Client: A histidine sits amid the site that my 82-residue minibinder covers on a DUF7674 domain-containing protein from Pirellulaceae.

The target is: MARSENHFIGCSQVPEQRKLDREAFLELLADQFPEVVATIDEISTGLLHLEVAAFRRCVENAADSSRLWDVQRYLKFVDDIVPRADDELGNAIGVSFIEDFALECNDARRNAIRERAPKRIREMIVVVNSQWR

The starting binder is: MELEALIAFYLRERLGWRARAESGTLRFESPDGARATISDGSVRLPPSLARKLLRLVERSSAPDASFAPRSRRDSVQVRIRR

Modelled complex:
């Protein structure tokens, strides 16, 4: 360490290793995609699984509207979050975001979403599919 | 909170129940008239659904959730300590 970086009493020397919780996730979401946060209704507020489901619906609506750049940006955001998520957020992404893309269906919307998913996201969908077979 | 959120998600998003918020309580109603409520660390569910949702809790794993079921003819209350 070239300088005295440890002048704080720190529990962690690397801030990036601290997991993202619900609050941090929503702050990032509001910063990048305020239109998604706007869809979170009174029922969903404070309930992480429902907040994540609102985001998933925005991805589906973008696909239905042929806003494929938005689909790609949304999926990239999730891909960036997954490795940093704490256990609660990670579970909500798996259950309330990923699983609906993995369910067996001949839906053109869902196929378009899968085709644009980053590698990690596609792999998560494949794992869920194998569990549902 | 995690358990409540998972149950609310399942009721609304997977089962299609209608939901409304009333002063700190969420109320859910199925198309067939079955009812559930979520308030302040407590979930009230129809008995058959309660068993199904307990399995979902095991999969989602909130490790500190505890259940104190109380049966009535048409509902089960699940209490969540966290």
């Amino acid at each position: 360490m070239a300088r005295s970086e440890n002048h704080f009493i720190g529990c962690s020397q690397v801030p990036e290793q601290r997991k993202l919780d619900r609050e941090a996730f929503l702050e990032l979401l509001a910063d990048q995609f305020p239109e998604v946060v706007a869809t979170i209704d009174e029922i969903s507020t404070g309930l992480l699984h429902l907040e994540v489901a609102a985001f998933r619906r925005c991805v589906e609506n973008a696909a239905d509207s042929s806003r494929l750049w938005d689909v790609q940006r949304y999926l990239k955001f999730v891909d960036d979050i997954v490795p940093r998520a704490d256990d609660e957020l990670g579970n909500a992404i798996g259950v309330s975001f990923i699983e609906d893309f993995a369910l067996e269906c001949n839906d053109a919307r869902r196929n378009a979403i899968r085709e644009r998913a980053p590698k990690r996201i596609r792999e998560m969908i494949v794992v869920v599919n194998s569990q549902w077979r | 909170m995690e358990l409540e959120a998972l149950i609310a998600f399942y009721l609304r998003e997977r089962l299609g129940w209608r939901a409304r918020a009333e002063s700190g309580t969420l109320r859910f109603e199925s198309p067939d008239g079955a009812r559930a409520t979520i308030s302040d660390g407590s979930v009230r569910l129809p008995p058959s659904l309660a068993r199904k949702l307990l399995r979902l809790v095991e999969r989602s794993s909130a490790p500190d959730a505890s259940f104190a079921p109380r049966s009535r003819r048409d509902s089960v209350q699940v209490r969540i300590r966290r």

Consultant: That is His49, touched by Ala5, Leu6 and Phe9 of the binder's first helix. Further along that helix, Arg12, Glu13 and Arg14 form salt bridges with the target. None of these binders has been made or tested; structures and outcomes alike are predictions. Each variant is compared with the template, the best design so far.

Client: Can the serine 60 to aspartate variant out-bind the starting design?

Consultant: Yes, it is predicted to. Ser60, in the second helix, only grazes target Asn91. Asp60 makes a backbone hydrogen bond to it and rests against target Val95, which may outweigh the repulsion from target Glu99. Binder Arg12 also ends up near the like-charged target Arg57. Asp60 joins the template.

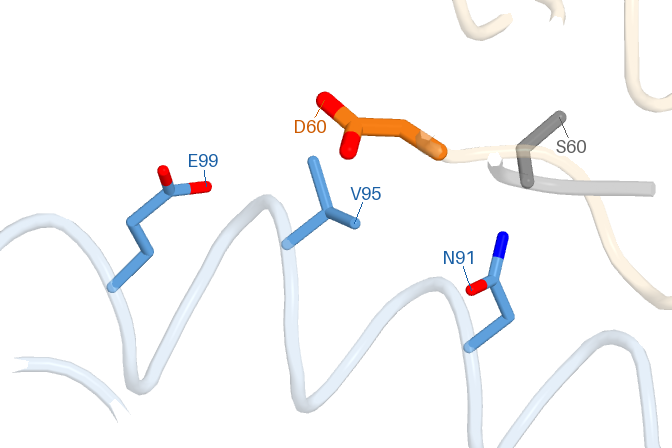
Serine 60 to aspartate, with the old side chain gray, the new one orange, and target Asn91, Val95 and Glu99 blue. Here and below, any dashes link polar atoms that lie close in one sampled model; some don't hold up in repeat predictions, and the text doesn't count them.

Client: If we changed serine 61 to leucine, would binding suffer?

Consultant: Yes, predicted binding would suffer. Either residue in this loop just brushes target Asn91, so the contacts don't explain the loss.

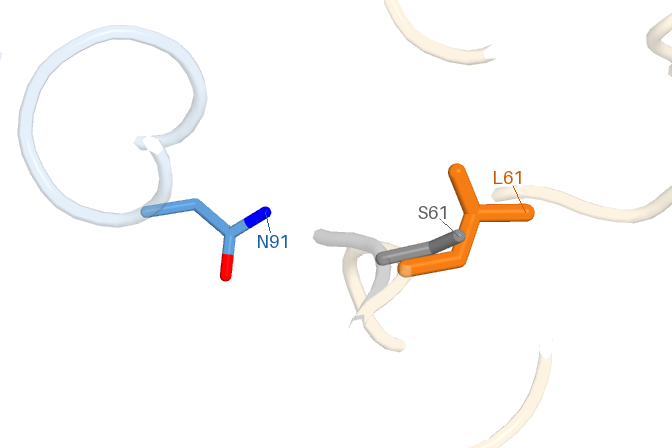
Serine 61 to leucine, beside target Asn91.

Client: What's the binding outcome of leucine 6 to arginine?

Consultant: A large predicted reduction. Leu6 lies against target His49, whereas the variant has no reliable placement on the target. A long, charged side chain probably suits that spot poorly.

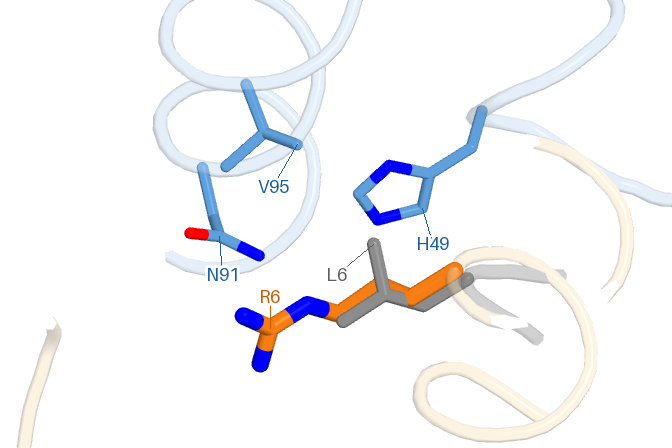
Leucine 6 to arginine, with target His49, Asn91 and Val95.

Client: What would you expect from leucine 6 to tyrosine?

Consultant: Expect much weaker binding. Tyr6 still meets target His49 and also reaches Val95, but binder Asp60 loses its Val95 contact and binder Glu2 loses a hydrogen bond it makes to target Asn91 in the template. Binder Arg14 also nears target Arg56, a like charge. The bulky ring may push its neighbors out of position.

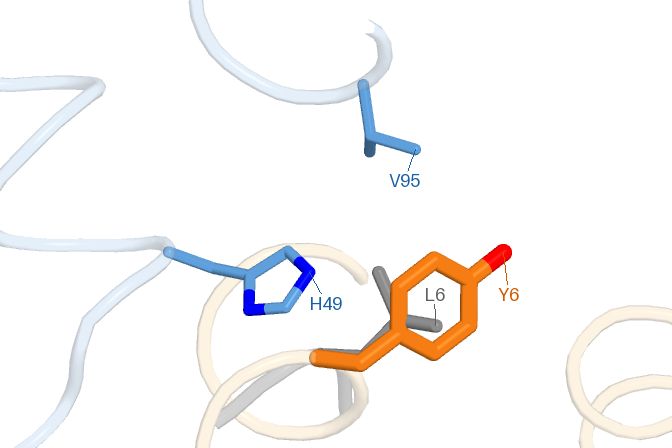
Leucine 6 to tyrosine, with target His49 and Val95.

Client: Does glutamate 13 to tyrosine impair binding?

Consultant: Yes, predicted binding is badly impaired. Glu13 forms salt bridges with target Arg56 and Arg57 and touches Leu50 and Ala53. A neutral ring cannot replace that charge pairing, which may be why no dependable binding mode emerges.

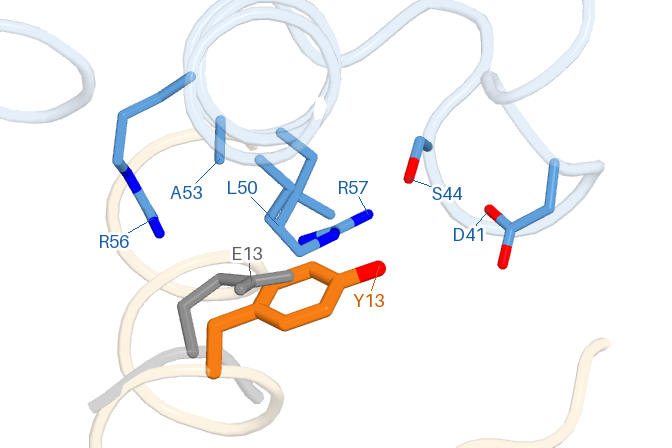
Glutamate 13 to tyrosine, overlaid on the template's pose, with target Leu50, Ala53, Arg56 and Arg57.

Client: Can the serine 61 to proline variant out-bind the template?

Consultant: No, it is predicted to fall far short. The faint contact with target Asn91 disappears, as does the backbone hydrogen bond from binder Asp60. Proline restricts the backbone and may bend this loop unfavorably.

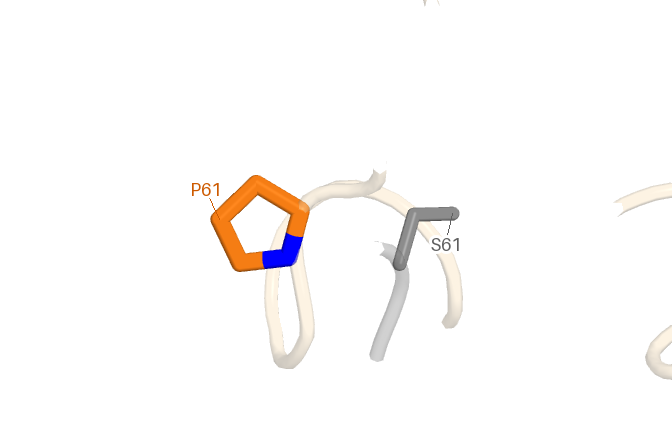
Serine 61 to proline, with the old binder overlaid on the new pose and no target residue close enough to draw.

Client: If we changed alanine 21 to methionine, would binding suffer?

Consultant: Yes, modelled binding weakens. Ala21, on the first strand, sits against target Glu42, while methionine only skims Glu42 and Ile43. The longer chain apparently fits less snugly.

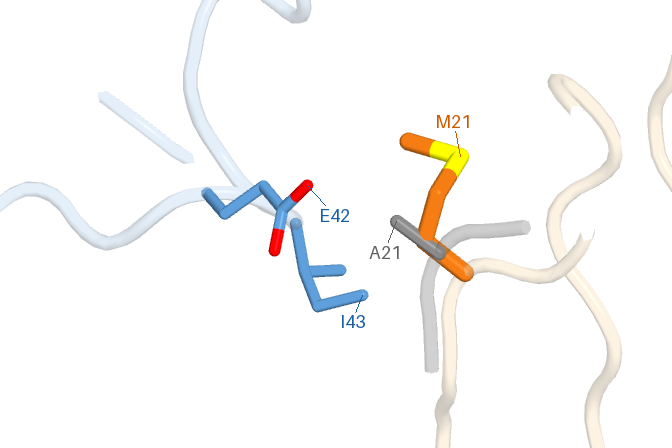
Alanine 21 to methionine, with target Glu42 and Ile43.

Client: What's the binding outcome of alanine 19 to glycine?

Consultant: No meaningful shift is predicted. Removing the methyl group loosens this strand position's contact with target Ile43, but binder Phe28 now meets that residue, perhaps compensating. The template keeps Ala19.

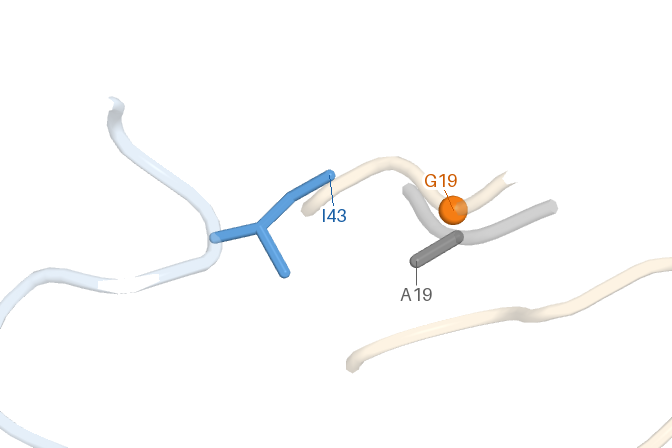
Alanine 19 to glycine, beside target Ile43.

Client: What would you expect from alanine 62 to leucine?

Consultant: Expect stronger binding, probably. Ala62, in the loop, hardly reaches target Asn91, whereas leucine lies against Asp87, Glu88 and Asn91. Even polar residues offer carbon atoms to pack against, and leucine seems long enough to use them. Leu62 joins the template.

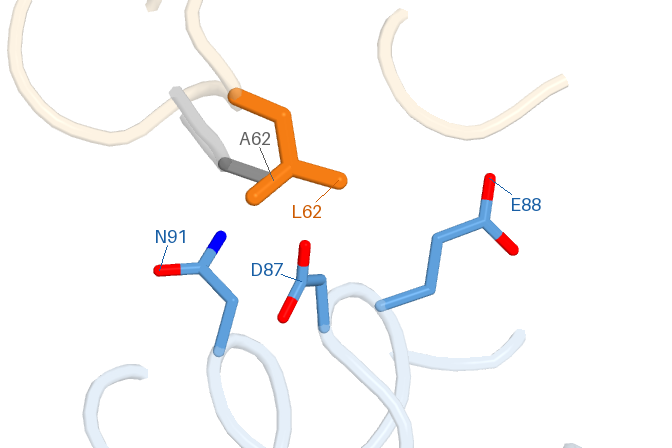
Alanine 62 to leucine, with target Asp87, Glu88 and Asn91.

Client: Does phenylalanine 9 to glutamine impair binding?

Consultant: Yes, severely, by the prediction. Phe9 nestles among target His49, Leu50, Ala53, Val95 and Ser96, and the variant finds no convincing position. Polar glutamine is probably a poor filler for this largely hydrophobic patch.

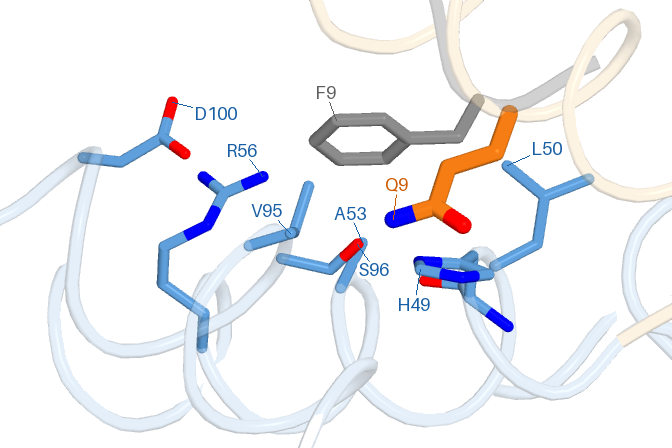
Phenylalanine 9 to glutamine, overlaid on the template's pose, with target His49, Leu50, Ala53, Val95 and Ser96.

Client: Can the alanine 5 to leucine variant out-bind the template?

Consultant: No, its computed binding falls far short. Ala5 fits against target Leu47 and His49; with leucine, the binder's placement becomes uncertain. The helix likely runs too close to the target here for a larger side chain.

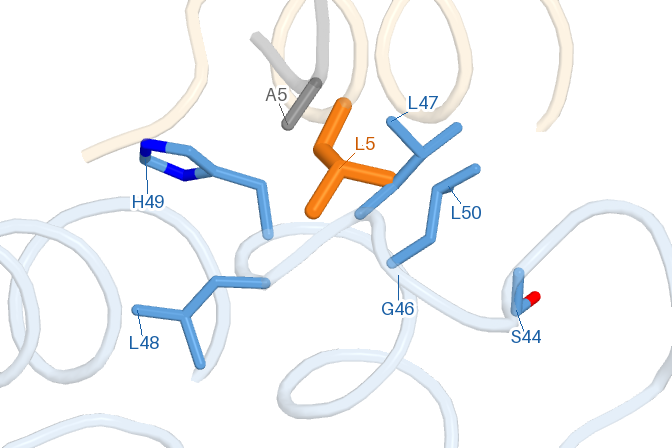
Alanine 5 to leucine, overlaid on the template's pose, with target Leu47, His49 and their neighbors.

Client: If we changed arginine 12 to tryptophan, would binding suffer?

Consultant: Yes, predicted binding would suffer greatly. Despite lying near target Arg57, Arg12 forms a salt bridge with target Asp41 and leans on Ile43. Tryptophan gives no trustworthy complex, plausibly because it trades that flexible, charged reach for rigid bulk.

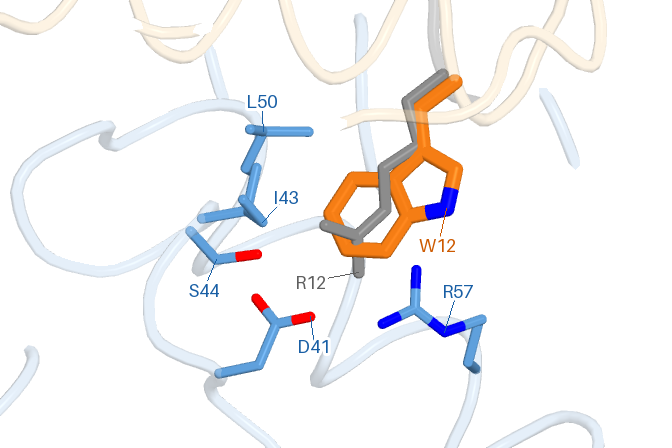
Arginine 12 to tryptophan, overlaid on the template's pose, with target Asp41, Ile43, Ser44 and Arg57.

Client: What's the binding outcome of leucine 6 to glutamate?

Consultant: A steep predicted reduction. Leucine's contact with target His49 gives way to an unresolved arrangement. As arginine fares similarly, the position seems to need a nonpolar side chain.

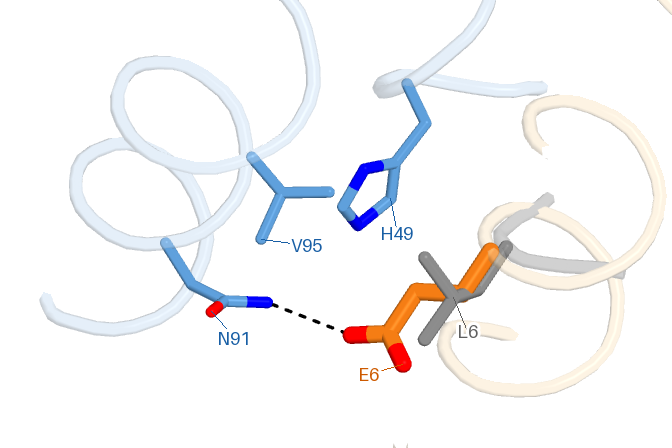
Leucine 6 to glutamate, with target His49, Asn91 and Val95.

Client: What would you expect from leucine 62 to lysine?

Consultant: Expect far weaker binding. Lysine might seem a natural partner for target Asp87 and Glu88, yet it holds no lasting contact with the target. Leucine's packing appears to matter more than a possible charge match.

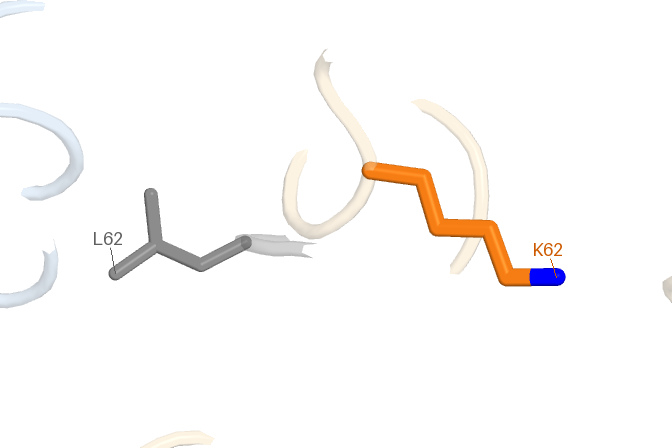
Leucine 62 to lysine, with the old binder overlaid on the new pose and no target residue close enough to draw.

Client: Does leucine 62 to tyrosine impair binding?

Consultant: Yes, modelled binding drops sharply. Tyrosine gives up target Asp87 and Glu88 and only grazes Asn91. Binder Glu2 and Asp60 lose their hydrogen bonds to Asn91, and Asp60 leaves target Val95, suggesting that the ring unsettles this whole edge.

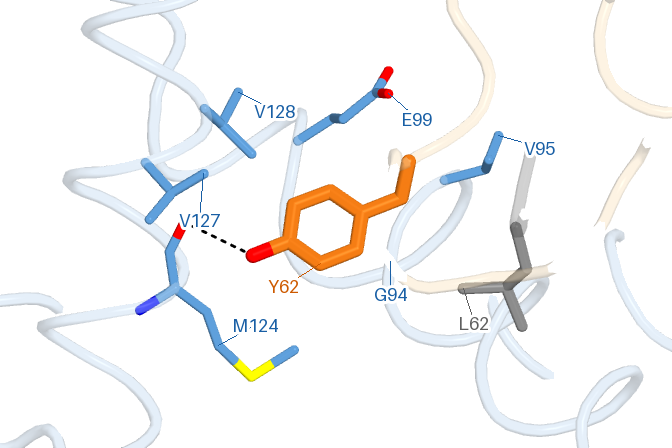
Leucine 62 to tyrosine, with the old binder overlaid on the new pose, near target Gly94, Val95, Glu99 and Met124.

Client: Can the proline 69 to valine variant out-bind the template?

Consultant: Yes, the prediction says it can. Neither residue keeps any contact with the target, so the interface doesn't explain it. Valine generally suits a strand better than proline and may steady the binder's fifth strand. Val69 joins the template.

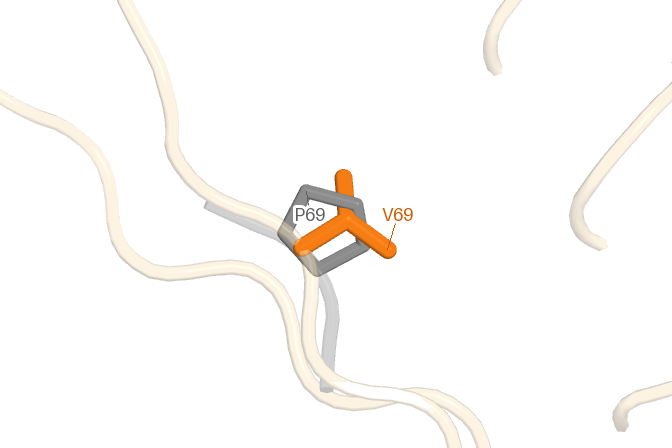
Proline 69 to valine, with no target residue close enough to draw.

Client: If we changed leucine 6 to aspartate, would binding suffer?

Consultant: Yes, a heavy loss is predicted, with no well-defined complex. Short, charged aspartate probably cannot cover target His49 as leucine does.

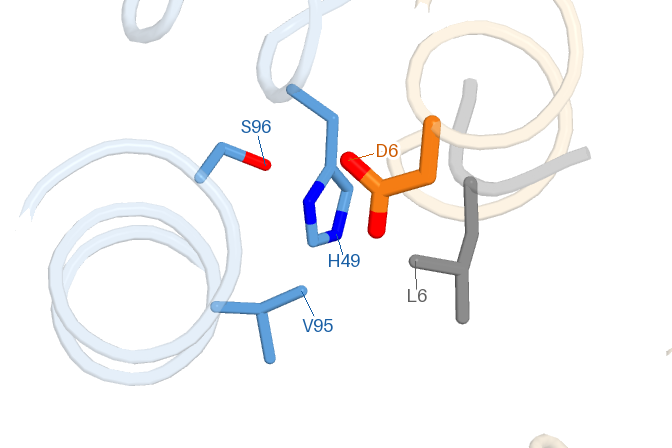
Leucine 6 to aspartate, overlaid on the template's pose, with target His49, Val95 and Ser96.

Client: What's the binding outcome of glutamate 2 to aspartate?

Consultant: A large computed reduction. Glu2, at the start of the first helix, hydrogen-bonds to target Asn91. Aspartate loses that bond and sits near the like-charged target Glu88. Being one carbon shorter, it probably lacks the reach.

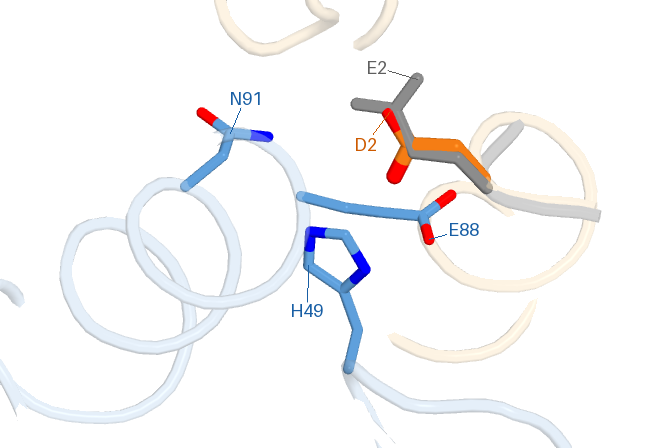
Glutamate 2 to aspartate, with target His49, Glu88 and Asn91.

Client: What would you expect from glutamate 13 to serine?

Consultant: Expect much weaker binding. Glu13 touches target Ala53 and pairs with Arg56 and Arg57, while the serine variant has no settled placement. Both small and large neutral replacements do badly, pointing to the charge as what matters.

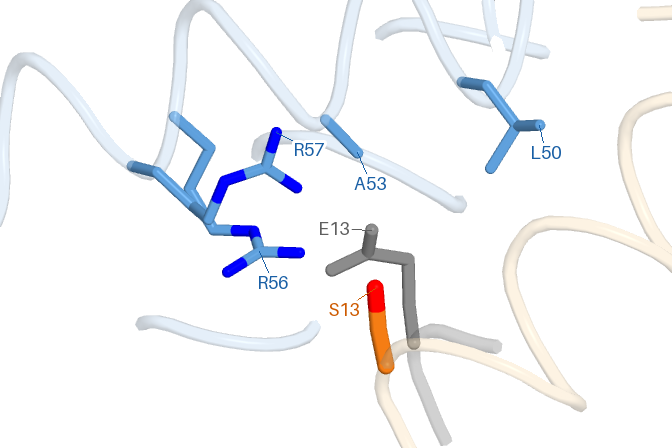
Glutamate 13 to serine, overlaid on the template's pose, with target Leu50, Ala53, Arg56 and Arg57.

Client: Which design comes out best overall?

Consultant: The one combining serine 60 to aspartate, alanine 62 to leucine and proline 69 to valine. With these mutations it is predicted to bind far better than the start, and its interface is modelled with confidence.

Its sequence is: MELEALIAFYLRERLGWRARAESGTLRFESPDGARATISDGSVRLPPSLARKLLRLVERDSLPDASFAVRSRRDSVQVRIRR

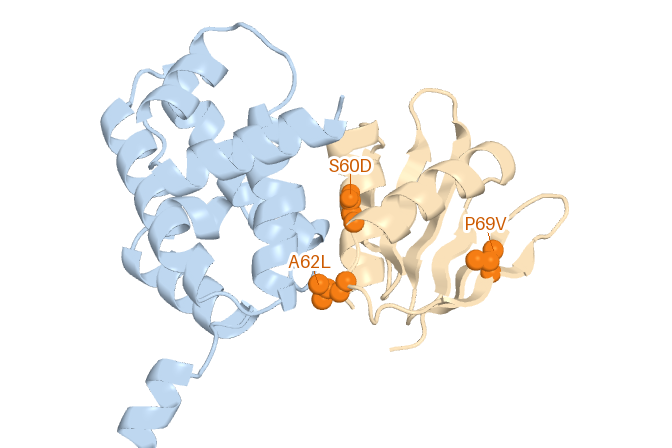
The final complex, with the target pale blue, the binder pale orange, and the side chains that differ from the start as orange spheres.

Client: So what does this target want from a binder?

Consultant: The predictions favor a closely fitted nonpolar face on the first helix around target His49: small Ala5, aliphatic Leu6 and aromatic Phe9. Beside it they favor complementary charges, with binder Arg12 facing target Asp41 and binder Glu13 facing target Arg56 and Arg57. Binder Arg14 pairs with target Glu99 and Asp100, though no variant probes it. Around target Asn91, they favor glutamate's reach at binder position 2, aspartate at 60 and leucine at 62. Away from the interface, they prefer valine to proline at 69.

They disfavor extra bulk at binder positions 5 and 21, charge or tyrosine at 6, polar glutamine at 9, loss of the salt bridges at 12 and 13, leucine or proline at 61, and lysine or tyrosine at 62.